A minibinder against a bacterial nuclear transport factor 2 family protein

The binder covers a patch of this bacterial nuclear transport factor 2 family protein where a helix, bearing both charged and nonpolar side chains, lies beside aromatic-rich strands and a lysine-bearing loop. Nothing here was measured: every structure and every effect on binding is a model's prediction.

Target sequence: MTANTGDFSSIDAIIAAVYDGISGPPGRKRDWEWERSLFYPGARLIPTSKPGKSGDLAPQMLDLDGFIARVEPYFAENGFYEKEVARRVEQFGQIAHVWSTYESRHNPDDPEPFMRGINSIQLFNDGRRWWIVSIYWQQESDVDPISEKYLPTAR

Starting binder, 81 residues: SEAEYYYYQFLEAVDDGDLSAAREALEAFVESEGANEYARPALGYFLFVNDNFGFDDPDKSEETKENFDAILALLEEALSR

Structure prediction before any mutation:
Amino acid sequence: MTANTGDFSSIDAIIAAVYDGISGPPGRKRDWEWERSLFYPGARLIPTSKPGKSGDLAPQMLDLDGFIARVEPYFAENGFYEKEVARRVEQFGQIAHVWSTYESRHNPDDPEPFMRGINSIQLFNDGRRWWIVSIYWQQESDVDPISEKYLPTAR
Amino acid sequence: SEAEYYYYQFLEAVDDGDLSAAREALEAFVESEGANEYARPALGYFLFVNDNFGFDDPDKSEETKENFDAILALLEEALSR
């Protein structure tokens, strides 16, 4: 009997799950076994340095354990709630690319995010479910503002 | 001590705005202290902040100070062990 790990037969489901899995109040231990179940073996999480200034502008090629090591001490002290606010998807056969605009808040009720950025997410469907193969991202900066086409349209 | 040397190098690098040198100093600090409960978390915290927020946004100076203080608290705890 398979443990009830959620339904990842849709792109919507796995994207919602990855954002949910890292969200929580200060000190909440995330369910890293649940989070790990979203990622294909060998998957990479790849933050970049803040652009536009001298310094370490380089992608950091992490596995999930490397990512956990970076976020856990921050999450221990800080609330962190991340959600998708806009998406573009390209799909062909068993592969998909999601260009996902995110916003991060310290408290879910904050009227403005403290940061936002773009997750470039590569997905694979093995015939039963979607898997995350990589997440590659950069925070928005004054030098690189998010293009209006990647933001929610005004209502 | 070796740990104290790299702690000081970290402080100097941050004061100079040289985040590459700051990262290198923290990596050396972690090697000098081994894998204790404070050394590796300090590096993780620094890297997360550097990768996602940075330490140089003038509009977030209070948050930057809070993040820096949290990192220093972890480093100072590691030195006390």

The binder works mainly through its third helix, laying Tyr45, Phe48, Val49 and Phe53 around the target's Tyr74. Each trial alters the parent, meaning the best design so far. Substituted residues are always the binder's, and the partners they touch are the target's.

Trial 1 is Pro41→Lys/Phe53→Ile/Phe68→Leu. Pro41 rests on Pro73, Phe53 lies against Tyr74, Phe114 and Met115, and Phe68 has no lasting partner. With these substitutions, predicted engagement is enhanced, and the variant becomes the parent. Lys41 keeps Pro73, Ile53 lets go of Met115, and Leu68 stays clear. The binder shifts, bringing its Tyr8 and Leu11 onto Glu77 and moving its Arg23 away from the like-charged Arg70, though some packing on Arg70 and Pro47 is lost. The new seating may explain the gain, but no single substitution can claim it.

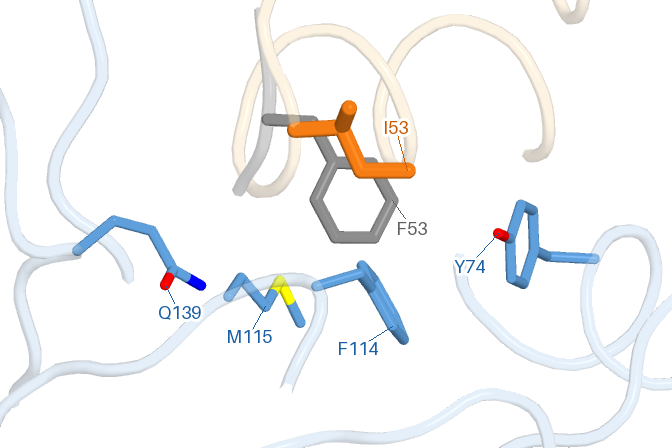
Phe53→Ile beside Tyr74, Phe114, Met115 and Gln139, with the old side chain gray, the new one orange and target residues blue. Only one of the repeated predictions is pictured each time, with dashes for its possible hydrogen bonds; only those that persist from model to model count as bonds in the text.

Trial 2 is Gly44→Glu/Asp57→Tyr/Leu68→Thr. Gly44 grazes Ala69, Arg70 and Pro73, Asp57 grazes Lys53, and Leu68 is off the interface. The model expects binding to fall sharply. Yet Glu44 packs on the residues glycine grazed and forms a salt bridge with Arg70, while Tyr57 reaches Ser141. These contacts do not explain the loss; threonine, a poor helix former, may unsettle the binder's fourth helix.

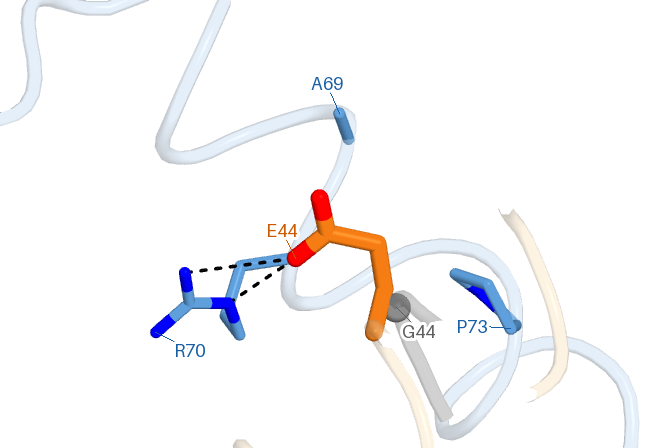
Gly44→Glu with the target's Ala69, Arg70 and Pro73.

Trial 3 is Tyr8→Glu/Lys41→Tyr/Asn52→Glu. Tyr8 hydrogen-bonds to Glu77, Lys41 touches Pro73, and Asn52 lies on Met115. Predicted engagement is greatly reduced. Tyr41 keeps Pro73, and Glu52 adds hydrogen bonds to Trp137 and, through its backbone, Gln139. However, the binder moves, and both Glu8 and Leu11 lose Glu77, plausibly because the two glutamates repel.

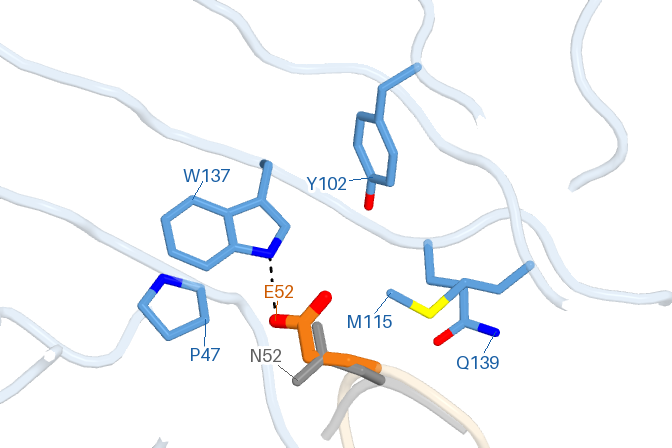
Asn52→Glu among the target's Pro47, Tyr102, Met115, Trp137 and Gln139.

Trial 4 is Tyr45→Val/Ile53→Phe/Ser61→Phe. Tyr45 spans Pro73, Tyr74 and Glu77 and hydrogen-bonds to Asn78; Ile53 touches Tyr74 and Phe114; Ser61 has no regular partner. So changed, the binder is predicted to bind far worse, and the model cannot place it reliably. Phe53 was accommodated in the starting design, so suspicion falls more on the added bulk at 61 or on Val45, which lacks tyrosine's reach.

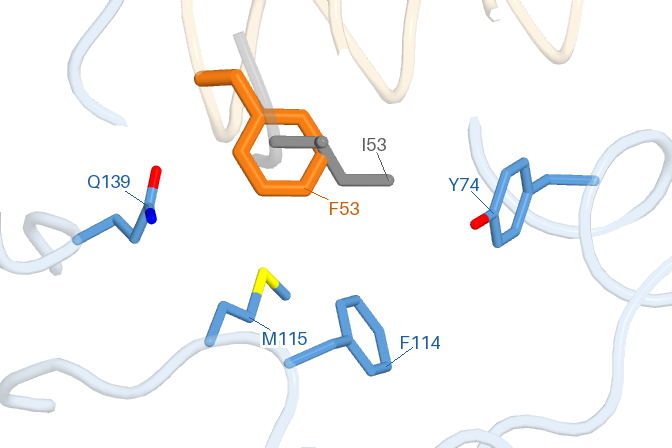
Ile53→Phe near the target's Tyr74, Phe114, Met115 and Gln139.

Trial 5 is Gly44→Ile/Phe48→Leu/Ser61→Tyr. Gly44 skims the target helix, Phe48 nestles against Val71, Tyr74 and Phe80, and Ser61 is out of contact. The set is likely very detrimental to binding, and no dependable complex emerges. Leucine may underfill the ring's site, or isoleucine may crowd the space glycine leaves.

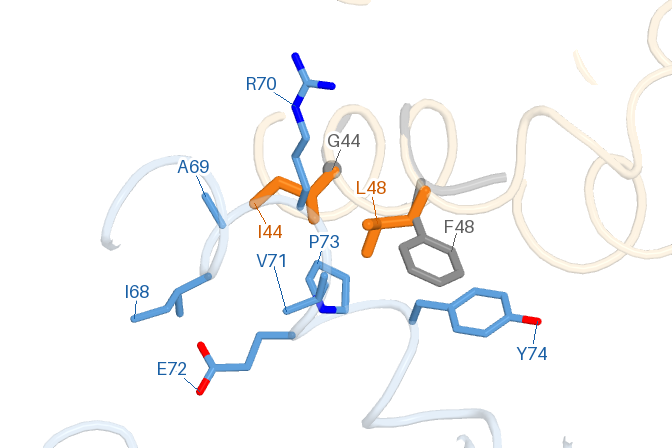
Phe48→Leu/Gly44→Ile overlaid on the parent's pose, along the target's Ile68 to Tyr74.

Trial 6 is Phe48→Trp/Ser61→Leu/Lys65→His. Phe48 sits on Val71, Tyr74 and Phe80, Ser61 makes no sustained contact, and Lys65 touches Ser54. The computed consequence for complex formation is little difference, so the parent stays. Trp48 retains the old partners and adds Phe67 and Arg70, while His65 touches Gly55. The site apparently has room for a larger aromatic ring.

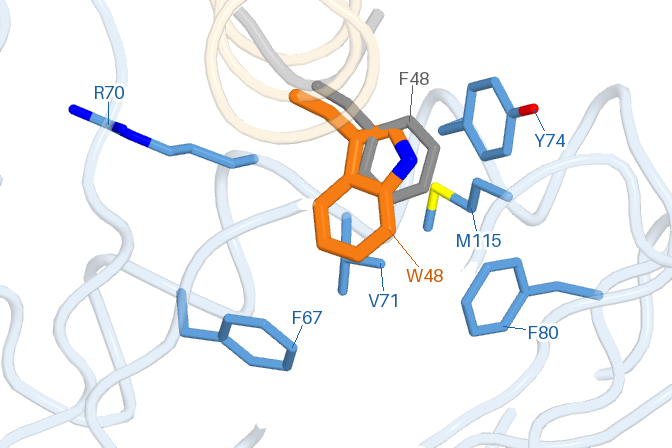
Phe48→Trp among the target's Phe67, Arg70, Val71, Tyr74, Phe80 and Met115.

Trial 7 is Tyr45→Met/Ile53→Gln/Leu68→Met. Tyr45 covers the stretch from Pro73 to Asn78, Ile53 meets Tyr74 and Phe114, and Leu68 has no target partner. If the binder takes these on, its engagement will likely be severely impaired. Its position becomes uncertain, perhaps because methionine lacks the ring and hydroxyl, and glutamine brings a polar amide to an aromatic surface.

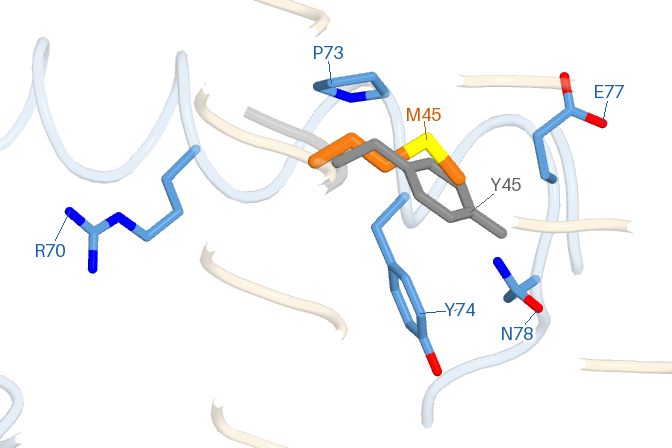
Tyr45→Met facing the target's Arg70, Pro73, Tyr74, Glu77 and Asn78.

Trial 8 is Lys41→Phe/Tyr45→Phe/Asp51→Val. Lys41 leans on Pro73, Tyr45 hydrogen-bonds to Asn78, and Asp51 forms a salt bridge with Arg70. The model expects binding to drop steeply and finds no convincing arrangement. The ring at 45 survives, but the hydroxyl and the carboxylate at 51 are gone, suggesting that nonpolar packing alone may not suffice.

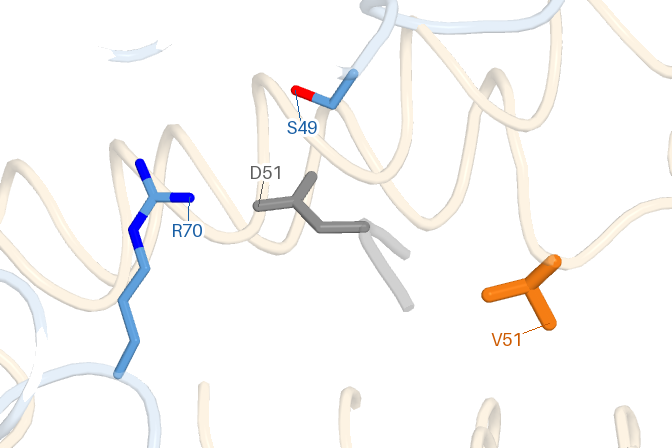
Asp51→Val overlaid on the parent's pose, beside the target's Ser49 and Arg70.

Trial 9 is Tyr45→Val/Asn52→Thr/Leu68→Val. Tyr45 lies across Pro73, Tyr74 and Glu77, Asn52 touches Met115, and Leu68 stays off the target. Modelled engagement is much reduced, with no trustworthy placement. Besides losing the tyrosine, the binder gains beta-branched residues in its helices, which may destabilize them.

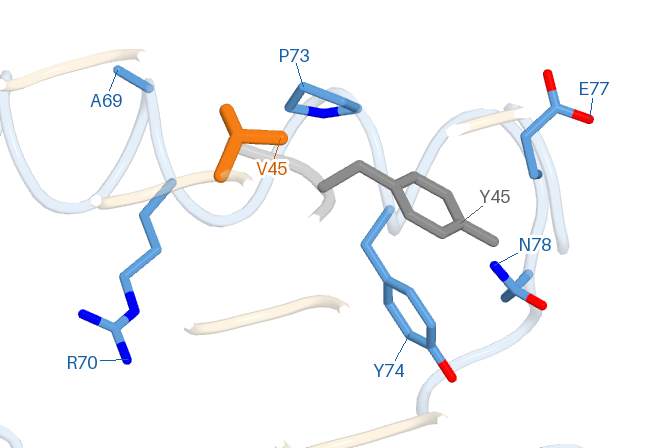
Tyr45→Val opposite the target's Ala69, Arg70, Pro73, Tyr74, Glu77 and Asn78.

Trial 10 is Asp51→Asn/Lys65→Ala/Leu68→Glu. Asp51 pairs with Arg70, Lys65 rests on Ser54, and Leu68 lies outside the interface. This binder is predicted to bind much worse, and its docking is unresolved. Asparagine keeps aspartate's shape without its charge, which points to the salt bridge, although glutamate at 68 could equally disturb the binder's fold.

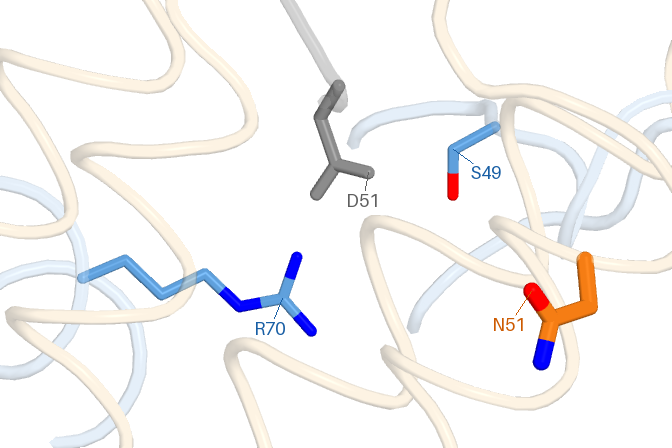
Asp51→Asn overlaid on the parent's pose, with the target's Ser49 and Arg70.

Trial 11 is Tyr8→Arg/Glu33→Pro/Pro58→Thr. Tyr8 packs on and hydrogen-bonds to Glu77, while the other two sit in loops without stable target contacts. The combination is likely neutral for binding and is not kept. Arg8 forms a salt bridge with Glu77, seemingly an even trade, and the loop residues remain clear of the target.

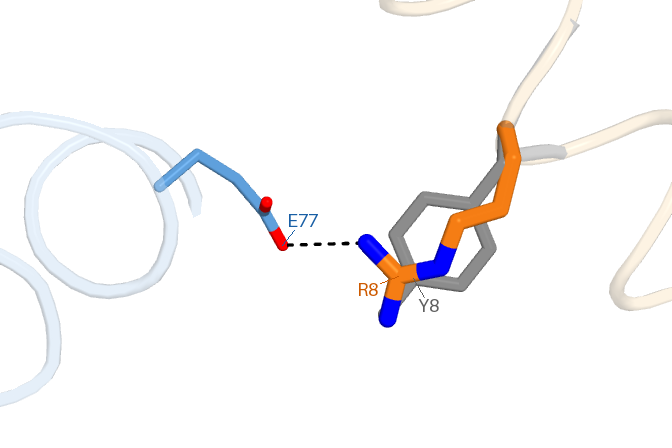
Tyr8→Arg next to the target's Glu77.

Trial 12 is Lys41→Arg/Val49→Arg/Leu68→Met. Lys41 touches Pro73, Val49 packs on Tyr74, and Leu68 has no partner. The predicted consequence for complex formation is a large loss, with no settled binding mode. The least conservative substitution is the natural suspect: Arg49 puts a long, charged side chain where a small nonpolar one fits.

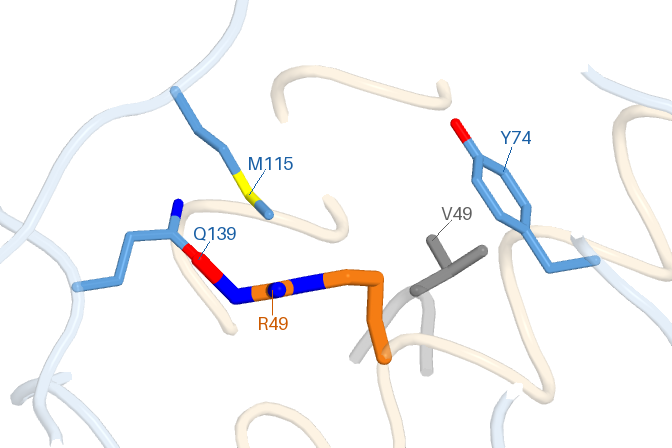
Val49→Arg near the target's Tyr74, Met115 and Gln139.

Trial 13 is Lys41→Ile/Tyr45→Arg/Phe48→Pro. The old residues run along the target helix, Lys41 on Pro73 and both rings on Tyr74. With this set, engagement will likely be badly impaired, and the model offers no credible complex. Both rings disappear, and proline probably distorts the binder's main contact helix.

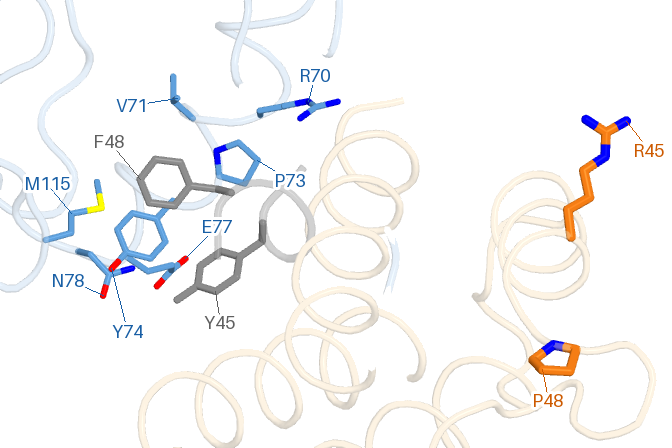
Tyr45→Arg/Phe48→Pro overlaid on the parent's pose, with the target's Arg70, Val71, Pro73, Tyr74, Glu77, Asn78 and Met115.

Trial 14 is Leu11→Ile/Phe48→Asp/Asp57→Lys. Leu11 touches Glu77, Phe48 fits against Val71, Tyr74 and Phe80, and Asp57 brushes Lys53. The model expects binding to fall a long way, leaving the binder's location in doubt. Burying a carboxylate in the phenylalanine's nonpolar site would be costly, and Lys57 may also be repelled by the target's Lys53.

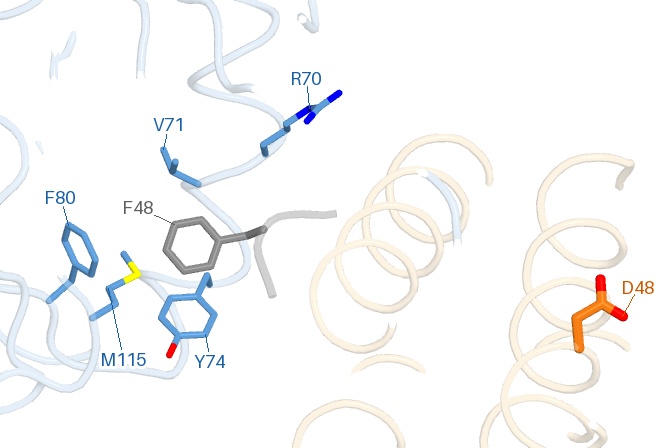
Phe48→Asp overlaid on the parent's pose, among the target's Arg70, Val71, Tyr74, Phe80 and Met115.

Trial 15 is Leu47→Asp/Asp51→Glu/Asn52→Gln. Leu47 packs on Arg70, Asp51 pairs with its charge, and Asn52 touches Met115. Computed engagement is strongly reduced, and no reliable pose results. Positions 51 and 52 keep their chemistry but grow longer, so exact reach may matter, as may leucine's nonpolar cover for the arginine.

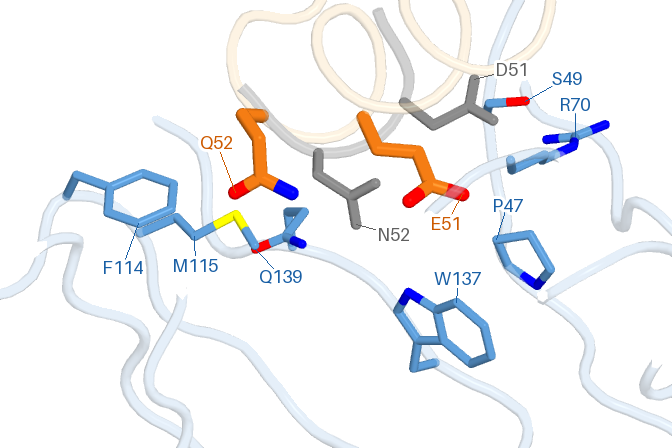
Asn52→Gln/Asp51→Glu overlaid on the parent's pose, with the target's Pro47, Ser49, Arg70, Phe114, Met115, Trp137 and Gln139.

Trial 16 is Tyr8→His/Ile53→Leu/Ser61→Val. Tyr8 hydrogen-bonds to Glu77, Ile53 touches Tyr74 and Phe114, and Ser61 has no regular contact. The binder is predicted to bind better, and this variant becomes the parent. His8 only brushes Glu77, and Val61 stays clear. Leu53 trades Tyr74 for Met115, keeps Phe114 and hydrogen-bonds through its backbone to Gln139. Elsewhere, Phe48 regains Arg70, Asp51 regains Pro47, and Asn50 hydrogen-bonds to the backbone of the target's Lys50. Leucine may seat the helix end more snugly, though its effect is not isolated.

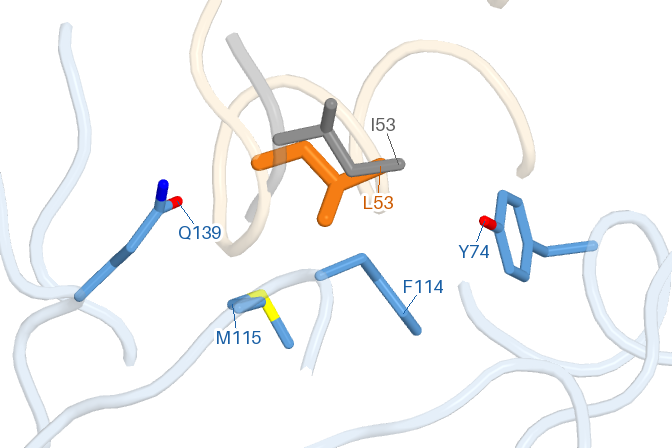
Ile53→Leu with the target's Tyr74, Phe114, Met115 and Gln139.

This is the best design overall, carrying Tyr8→His/Pro41→Lys/Phe53→Leu/Ser61→Val/Phe68→Leu. Its interface is modelled with confidence, and it is predicted to bind far better than the starting binder.

Final sequence: SEAEYYYHQFLEAVDDGDLSAAREALEAFVESEGANEYARKALGYFLFVNDNLGFDDPDKVEETKENLDAILALLEEALSR

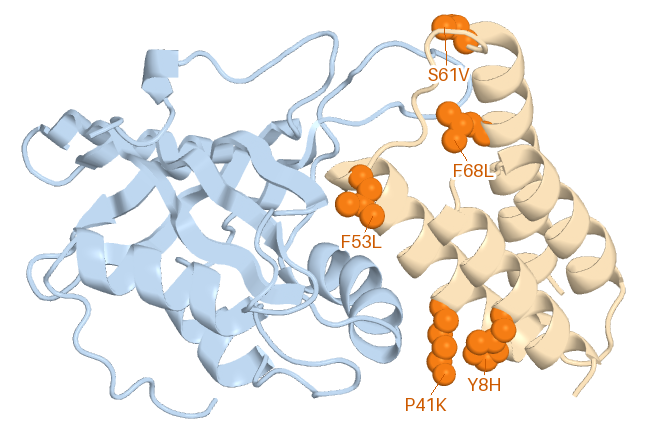
The final complex, with the target pale blue, the binder pale orange and side chains that differ from the start as orange spheres.

Since substitutions always came in groups, the lessons for single positions are inferences. The predictions favor a helix presenting tyrosine at 45, across the target's Pro73, Tyr74 and Glu77 and bonded to Asn78, and an aromatic ring at 48, against Val71, Tyr74 and Phe80. Around these they favor a small nonpolar residue at 49, leucine at 47 and aspartate at 51 for Arg70, asparagine at 52 for Met115 and Trp137, and an aliphatic residue, best leucine, at 53 for Phe114 and Met115. At the rim, the best design keeps Lys41 on Pro73, Leu11 on Glu77 and Asp56 paired with the target's Lys50, while position 8 tolerates tyrosine, arginine or histidine. The predictions argue against an acid facing Glu77, charges at 48 or 49, proline in the middle of the contact helix, and replacing Gly44, Tyr45, Asp51 or Leu68, even though the last has no steady contact with the target.